# Reshaping a minibinder against alkaline-shock protein

A methionine, with its flexible, sulfur-bearing side chain, sits in a largely helical patch of bacterial alkaline-shock protein, the target of this 86-residue minibinder. All structures and binding effects were computed, not measured.

Target sequence: MEVEEMKPEAASRLKISEDVIIAISKLAALDVKGVAKLGGEVGKMSKLRKNGPIKISMMGDVAAIDMKIVVKSGEKACNIAQEVQTVVKENVQNMTGVPVARVNVTVSGVVFE

Starting binder: SLEEGLSPEEREALENAREFLEALVKHPEAGAKLFRAAPKYRKVANVFSEERLRSLLEEVARKLAPGDEELAEIVVEIVVPFIFSQ

In silico complex, binder last:
């Protein structure tokens, strides 16, 4: 039970919960087939959102995630969005231990490949 | 190049950070659990500044995900905060 490891570890858990949740959500969403990228970044909107296309809200000890995705043409957007909801919730809960009440996914664009 | 000029301790720390990054790319959930279970990955912060490690890992990530700059950036965005938010 050494202080040097407990001290940095405890501080990092407090500081990284939202930033880490955002990055995990990005990685999980991009792993879903049919997702091309996150956001519908057009420059103007990026100034208004510090964390880009993902917003984390904490409701007590439970997270709520709001995110935007861009899907590939030829894919059914609602099916992709639902898959993203599932995968993001599962990955965030499993990787951080933080319960996730909801994941709201908005399809903000389509790209042609 | 990247490994040139690194001390043996720095090379070991970079290799540990590379292992964590690779684990996340392959299996995000298992990678994060590995980081929490093994103190060697957290100790990387004692060897590198945040800015220096980020620069090194950006190059590592480009090699691991060639032609996919978005994935490379996202993985560095996970690894660096995990390491330095202790």
């Amino acid at each position: 039970m050494e202080v040097e490891e407990m001290k940095p570890e405890a501080a990092s858990r407090l500081k990284i919960s939202e930033d880490v949740i955002i990055a995990i959500s990005k990685l999980a969403a991009l792993d879903v087939k049919g997702v091309a990228k996150l956001g519908g970044e057009v420059g103007k909107m990026s100034k208004l959102r510090k964390n880009g296309p993902i917003k984390i809200s904490m409701m007590g000890d439970v997270a709520a995630i709001d995110m935007k995705i861009v899907v590939k043409s030829g894919e059914k957007a609602c099916n992709i969005a639902q898959e993203v909801q599932t995968v993001v919730k599962e990955n965030v809960q499993n990787m951080t231990g933080v319960p996730v009440a909801r994941v709201n996914v908005t399809v903000s664009g389509v790209v042609f490949e | 190049s990247l490994e040139e000029g690194l001390s043996p301790e720095e090379r070991e720390a970079l290799e540990n950070a590379r292992e964590f990054l690779e684990a996340l790319v392959k299996h995000p959930e298992a990678g994060a659990k590995l980081f929490r279970a093994a103190p060697k990955y957290r100790k990387v912060a004692n060897v590198f500044s945040e800015e220096r490690l980020r620069s090194l890992l950006e190059e590592v990530a480009r090699k691991l995900a060639p032609g996919d700059e978005e994935l490379a950036e996202i993985v560095v965005e996970i690894v660096v905060p995990f390491i330095f938010s202790q």

Each trial made one or two swaps in the incumbent, the best binder so far.

## Trial 1: L24V and E70V

The binder's Leu24, in helix 1, grazed target Leu27 and Met95, while Glu70, in helix 5, rested against target Leu30. Replacing both with valine brought a predicted loss. No reliable pose emerged, though valine's poor fit to helices may have contributed.

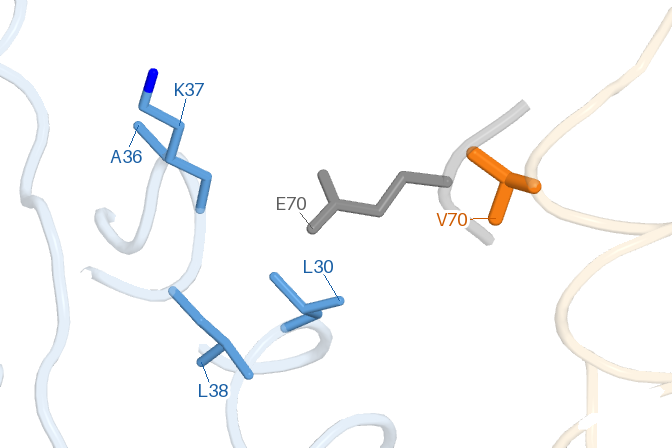
E70V near target Leu30, with the old side chain gray, the new one orange and target residues blue. Each close-up shows one of several predicted models, with close polar atoms joined by dashes; the text counts only contacts that most of the models share.

## Trial 2: L24Y

Tyrosine alone replaced Leu24 beside target Leu27 and Met95. The modelled interface deteriorated, leaving the binder's placement uncertain. Perhaps the ring fitted less well than leucine.

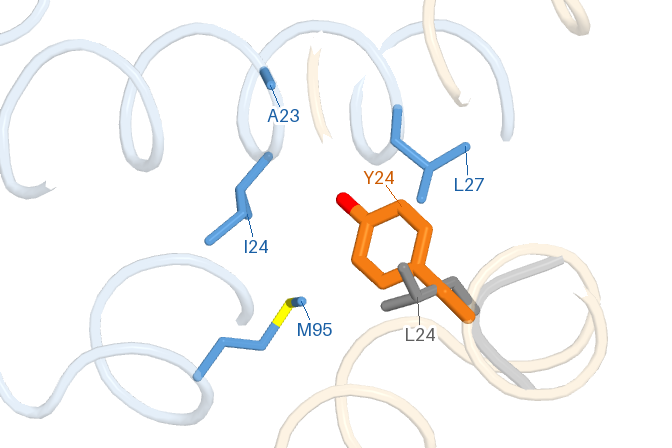
L24Y overlaid on the earlier pose, near target Leu27 and Met95.

## Trial 3: K43I

Lys43, in binder helix 3, had no consistent target contact. With isoleucine there, the design was predicted to bind more weakly. No dependable pose was available to explain why.

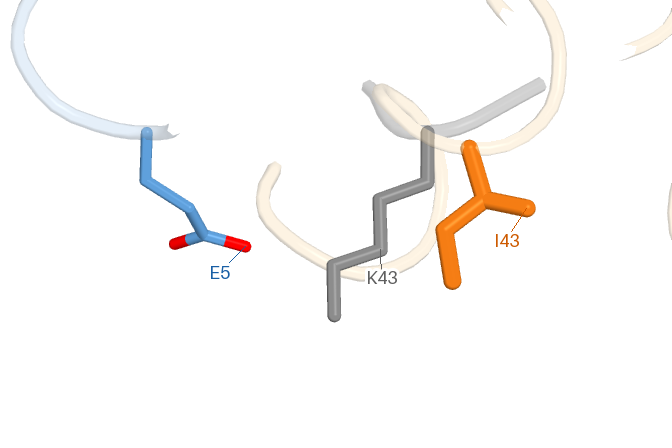
K43I overlaid on the earlier pose, with target Glu5.

## Trial 4: L24F and E77Q

Phenylalanine replaced binder Leu24, and glutamine replaced Glu77, which brushed target Ala23 from helix 5. The result was a predicted loss, again without a settled pose. Position 24 may have preferred leucine's shape, although the swaps were not separated.

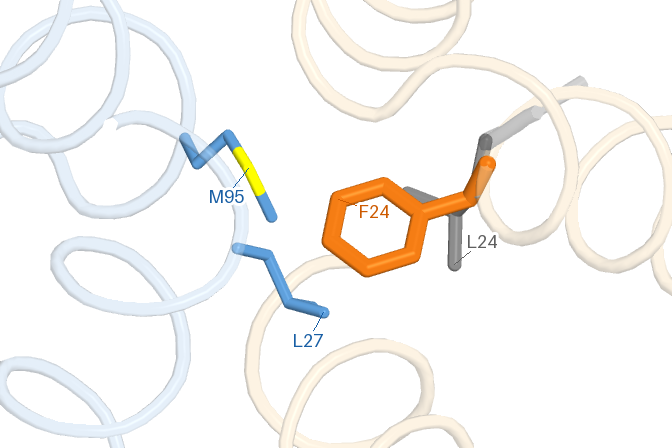
L24F beside target Leu27 and Met95.

## Trial 5: L71K

Leu71, in binder helix 5, only just reached target Leu27. Lysine produced a predicted gain and was carried forward. Lys71 and binder Val75 now pressed against that leucine, and binder Arg36 hydrogen-bonded to the backbone of target Asn94. Lysine plausibly suited this edge by offering a hydrocarbon stem while keeping its charge in water.

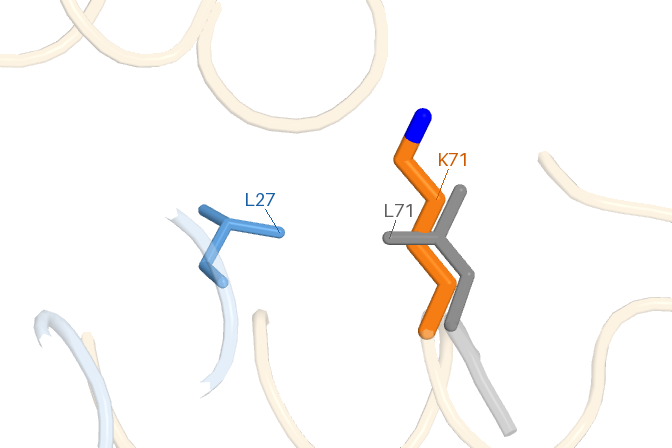
L71K beside target Leu27.

## Trial 6: H27S and P28A

The binder's loop residue His27 had no steady partner, and Pro28, in helix 2, lay against target Leu27. With serine and alanine, the modelled interface improved, and both stayed.

Ser27 skimmed target Asp31. The new alanine contacted target Leu27, Ala28 and Asn91, and its backbone hydrogen-bonded to Asp31. Proline lacks the amide hydrogen for such a bond, a possible explanation, though neither swap was tested alone.

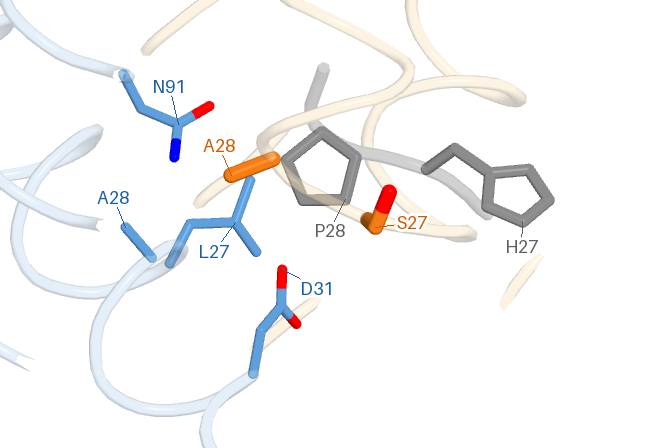
P28A and H27S with target Leu27, Ala28, Asp31 and Asn91.

## Trial 7: A28L and P81G

That alanine, facing target Leu27, Ala28 and Asn91, became leucine, while Pro81, touching target Val20 from helix 5, became glycine. The pair was predicted to bind more tightly and became the incumbent.

The pose shifted, with Leu28 also reaching target Ile24 and Met95 and Gly81 scarcely meeting Val20. Wider nonpolar coverage, removal of a helical proline, or both could have helped.

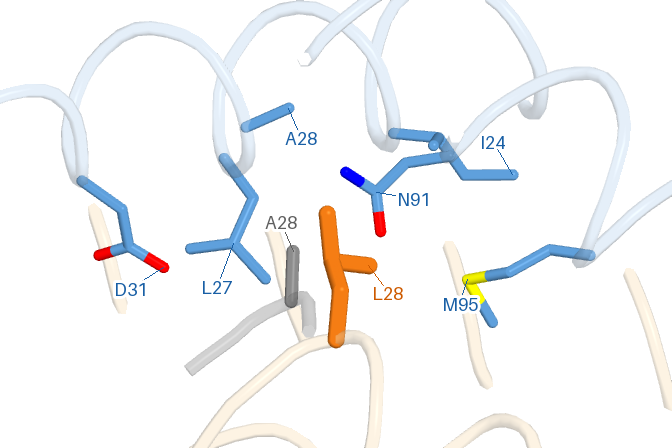
A28L among target Ile24, Leu27, Ala28, Asn91 and Met95.

## Trial 8: L28V and A32V

Valines replaced the broadly contacting Leu28 and its helix 2 neighbour Ala32, which sat against target Met95. A predicted loss followed. Val28 fell short of target Ile24, while Val32 still met Met95. Two beta-branched residues may have strained the helix.

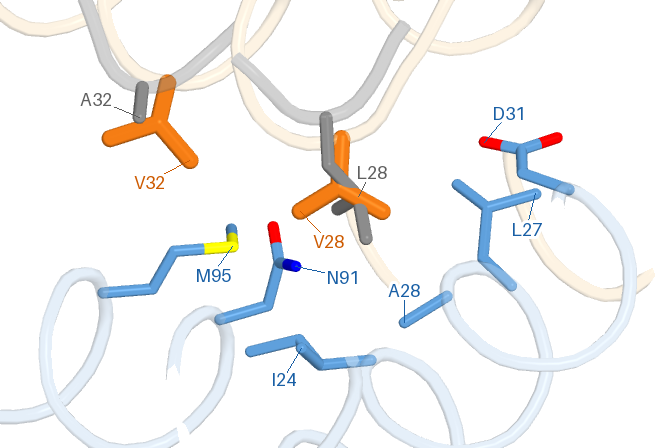
L28V and A32V near target Ile24, Leu27 and Met95.

## Trial 9: F35Y and S85Y

Tyrosines replaced helix 2's Phe35, then without a stable contact, and loop residue Ser85, which lightly met target Leu14, Lys15 and Ile16. Predicted binding was essentially unchanged, so the incumbent stood. Neither new ring engaged the target firmly, which probably explains the indifference.

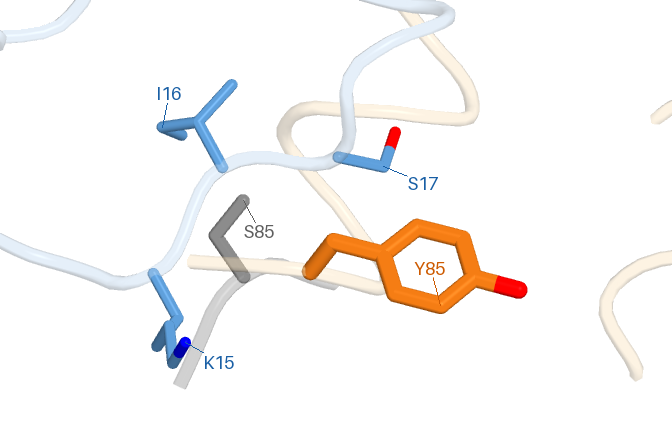
S85Y beside target Lys15, Ile16 and Ser17.

## Trial 10: L28P

Proline returned in place of Leu28, which spanned target Ile24, Leu27, Ala28, Asn91 and Met95. The prediction hardly moved, and leucine was retained. Of those partners, proline kept only Leu27, so broad contact did not explain the ranking. This hints that P81G mattered in trial 7.

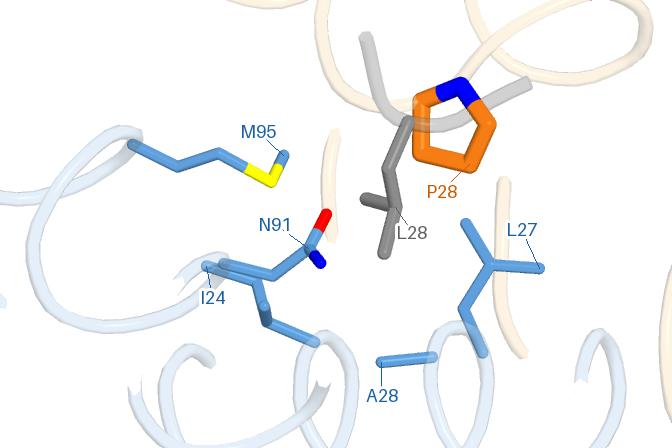
L28P with target Ile24, Leu27, Ala28, Asn91 and Met95.

## Trial 11: R36L and F82L

Arg36, in helix 2, hydrogen-bonded to the backbone of target Asn94, and Phe82, in helix 5, covered target Val20, Ile24 and Met95. Changing both to leucine gave a predicted gain and a new incumbent.

Leu36 leaned on Asn94, and Leu82 on Val20 and Met95. Binder Leu24 settled against target Leu27, and the backbone at binder position 28 regained its bond to target Asp31. Smaller side chains may have allowed closer seating, but neither swap can claim the credit alone.

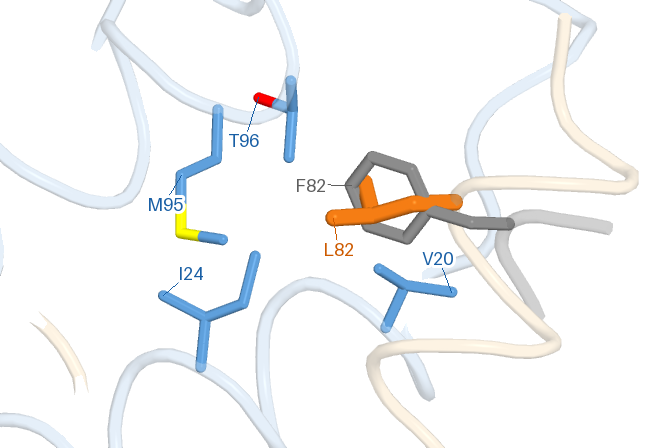
F82L among target Val20, Ile24, Met95 and Thr96.

## Trial 12: A32L and L36R

Binder Ala32, against target Met95, grew to leucine, while Leu36, against target Asn94, reverted to arginine. The modelled interface deteriorated, even though Arg36 recovered its hydrogen bond and Leu32 touched both target residues. As in trial 8, position 32 may have had little room to spare.

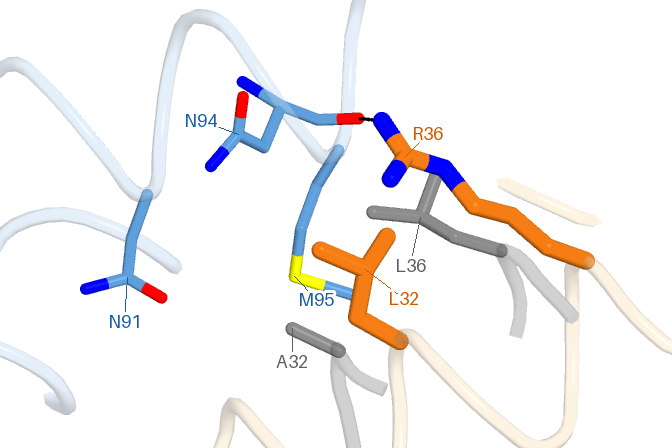
A32L and L36R near target Asn91, Asn94 and Met95.

## Trial 13: A32L and L82R

The same swap at Ala32 was paired with arginine in place of Leu82, which contacted target Val20 and Met95. The predicted loss was large. Arg82 hydrogen-bonded to the backbone of Met95 but abandoned Val20. Placing a charge in this nonpolar patch probably cost more than the bond repaid.

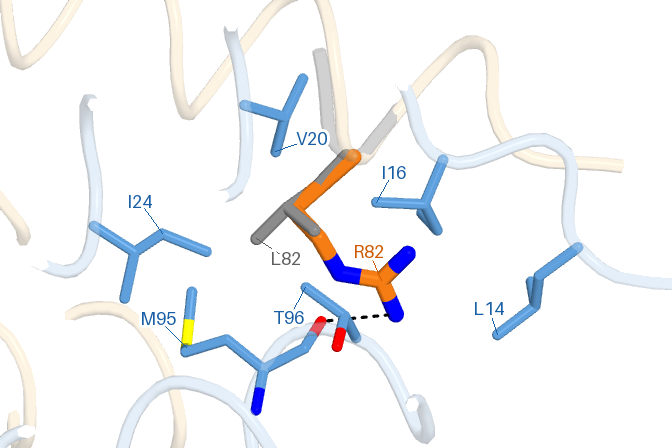
L82R among target Val20, Ile24, Met95 and Thr96.

## Trial 14: I74L and I78W

In binder helix 5, Ile74 lay across target Ala23, Lys26 and Leu27, and Ile78 across Ala23, Ile24 and Leu27. With leucine and tryptophan, respectively, the design was predicted to bind far more weakly. It could not be placed reliably, perhaps because tryptophan was too bulky between the helices.

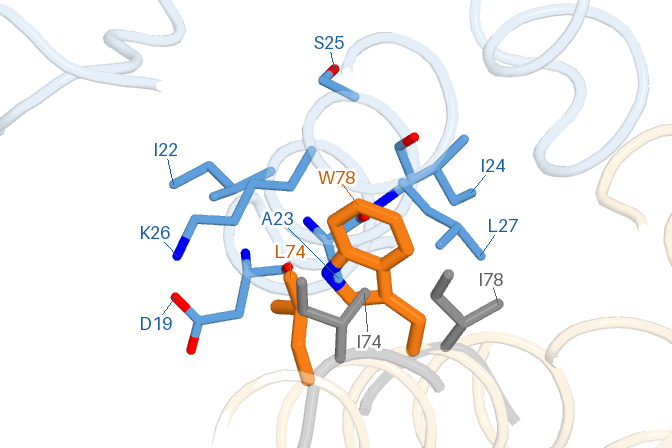
I78W and I74L overlaid on the earlier pose, near target Ala23, Ile24, Lys26 and Leu27.

## Trial 15: L28P and G81P

Both original prolines returned, replacing Leu28, now bonded to target Asp31, and Gly81, which grazed target Val20. This yielded a predicted loss. Pro81 met Val20 more fully, but Pro28 lost the hydrogen bond, and binder Glu29 approached the similarly charged Asp31. Trial 10 casts suspicion on Pro81, although the incumbent had since changed.

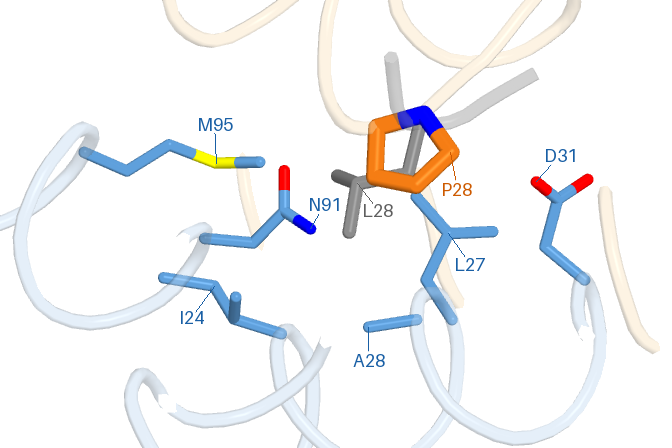
L28P near target Leu27, Ala28, Asp31 and Asn91.

## Trial 16: L24Y

Tyrosine was tried again at binder Leu24, now seated against target Leu27. The modelled interface deteriorated sharply. Tyr24 contacted target Met95 instead, the pose shifted, and the backbone bond to target Asp31 disappeared. A need for leucine's shape would fit every swap tried here.

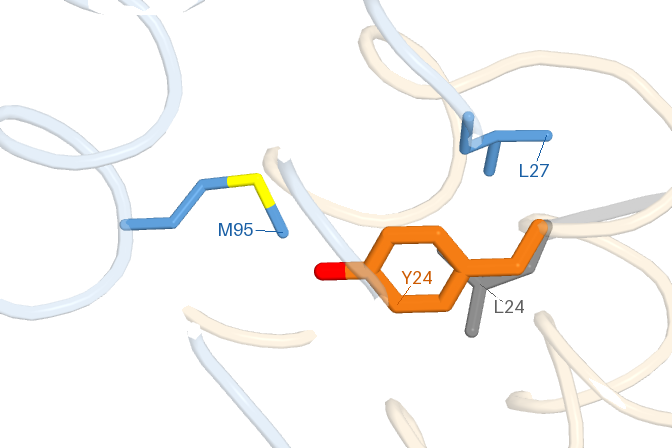
L24Y near target Leu27 and Met95, with the old binder overlaid on the new pose.

## Trial 17: I78M and S85V

Methionine replaced Ile78, over target Ala23, Ile24 and Leu27, and valine replaced Ser85, against target Ile16. A large predicted loss resulted. Both positions kept their partners, and Met78 also reached target Met95, which binder Leu28 no longer touched. Together with trial 14, this suggests that position 78 suited compact isoleucine, though neither trial isolated it.

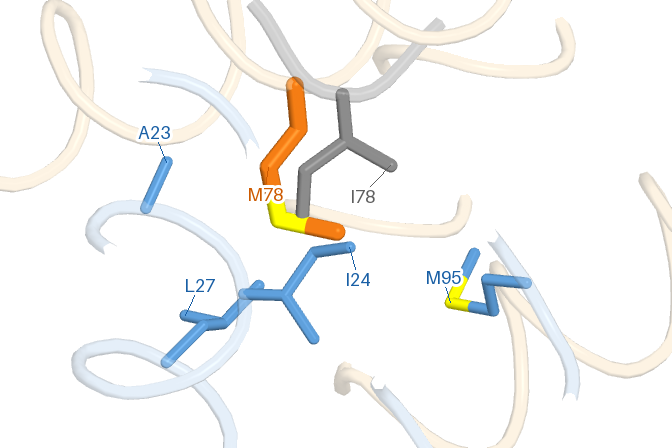
I78M among target Ala23, Ile24, Leu27 and Met95.

## Trial 18: V75M

Val75, in binder helix 5, made glancing contact with target Leu27. The methionine variant was predicted to bind more weakly. Its own contact stayed marginal, while binder Leu24 lost its packing and Leu28 its hydrogen bond. The longer side chain may have disturbed the binder's seating.

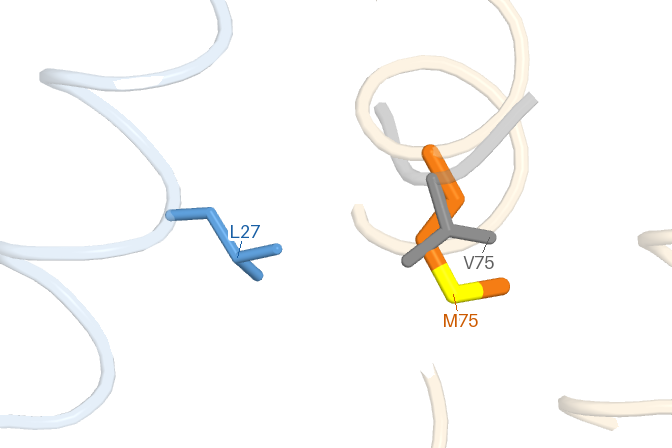
V75M beside target Leu27.

## The resulting design

The best design came from trial 11 and carried H27S, P28L, R36L, L71K, P81G and F82L. It showed a large predicted gain over the start, with a confidently modelled interface.

Final binder: SLEEGLSPEEREALENAREFLEALVKSLEAGAKLFLAAPKYRKVANVFSEERLRSLLEEVARKLAPGDEEKAEIVVEIVVGLIFSQ

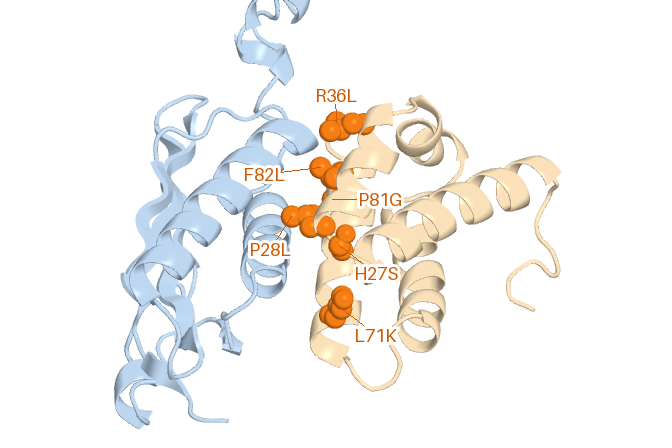
The final complex, with the target pale blue, the binder pale orange and side chains differing from the start as orange spheres.

## What this target wants

The predictions favored a mostly aliphatic face over the target's Val20, Ala23, Ile24, Leu27 and Met95. Binder helix 5 supplied isoleucines at 74 and 78 and leucine at 82. Alongside them were Phe20, leucines at 24, 28 and 36, and a small alanine at 32. The backbone at 28 bonded to target Asp31, while lysine at 71 and probably glycine at 81 suited the edges.

The predictions argued against rings at binder position 24, extra length at 75 and, on the evidence of paired swaps, bulk at 32, replacement of Ile78 and positive charge at 82. Overall, they favored a snug nonpolar fit over simply adding contacts or hydrogen bonds.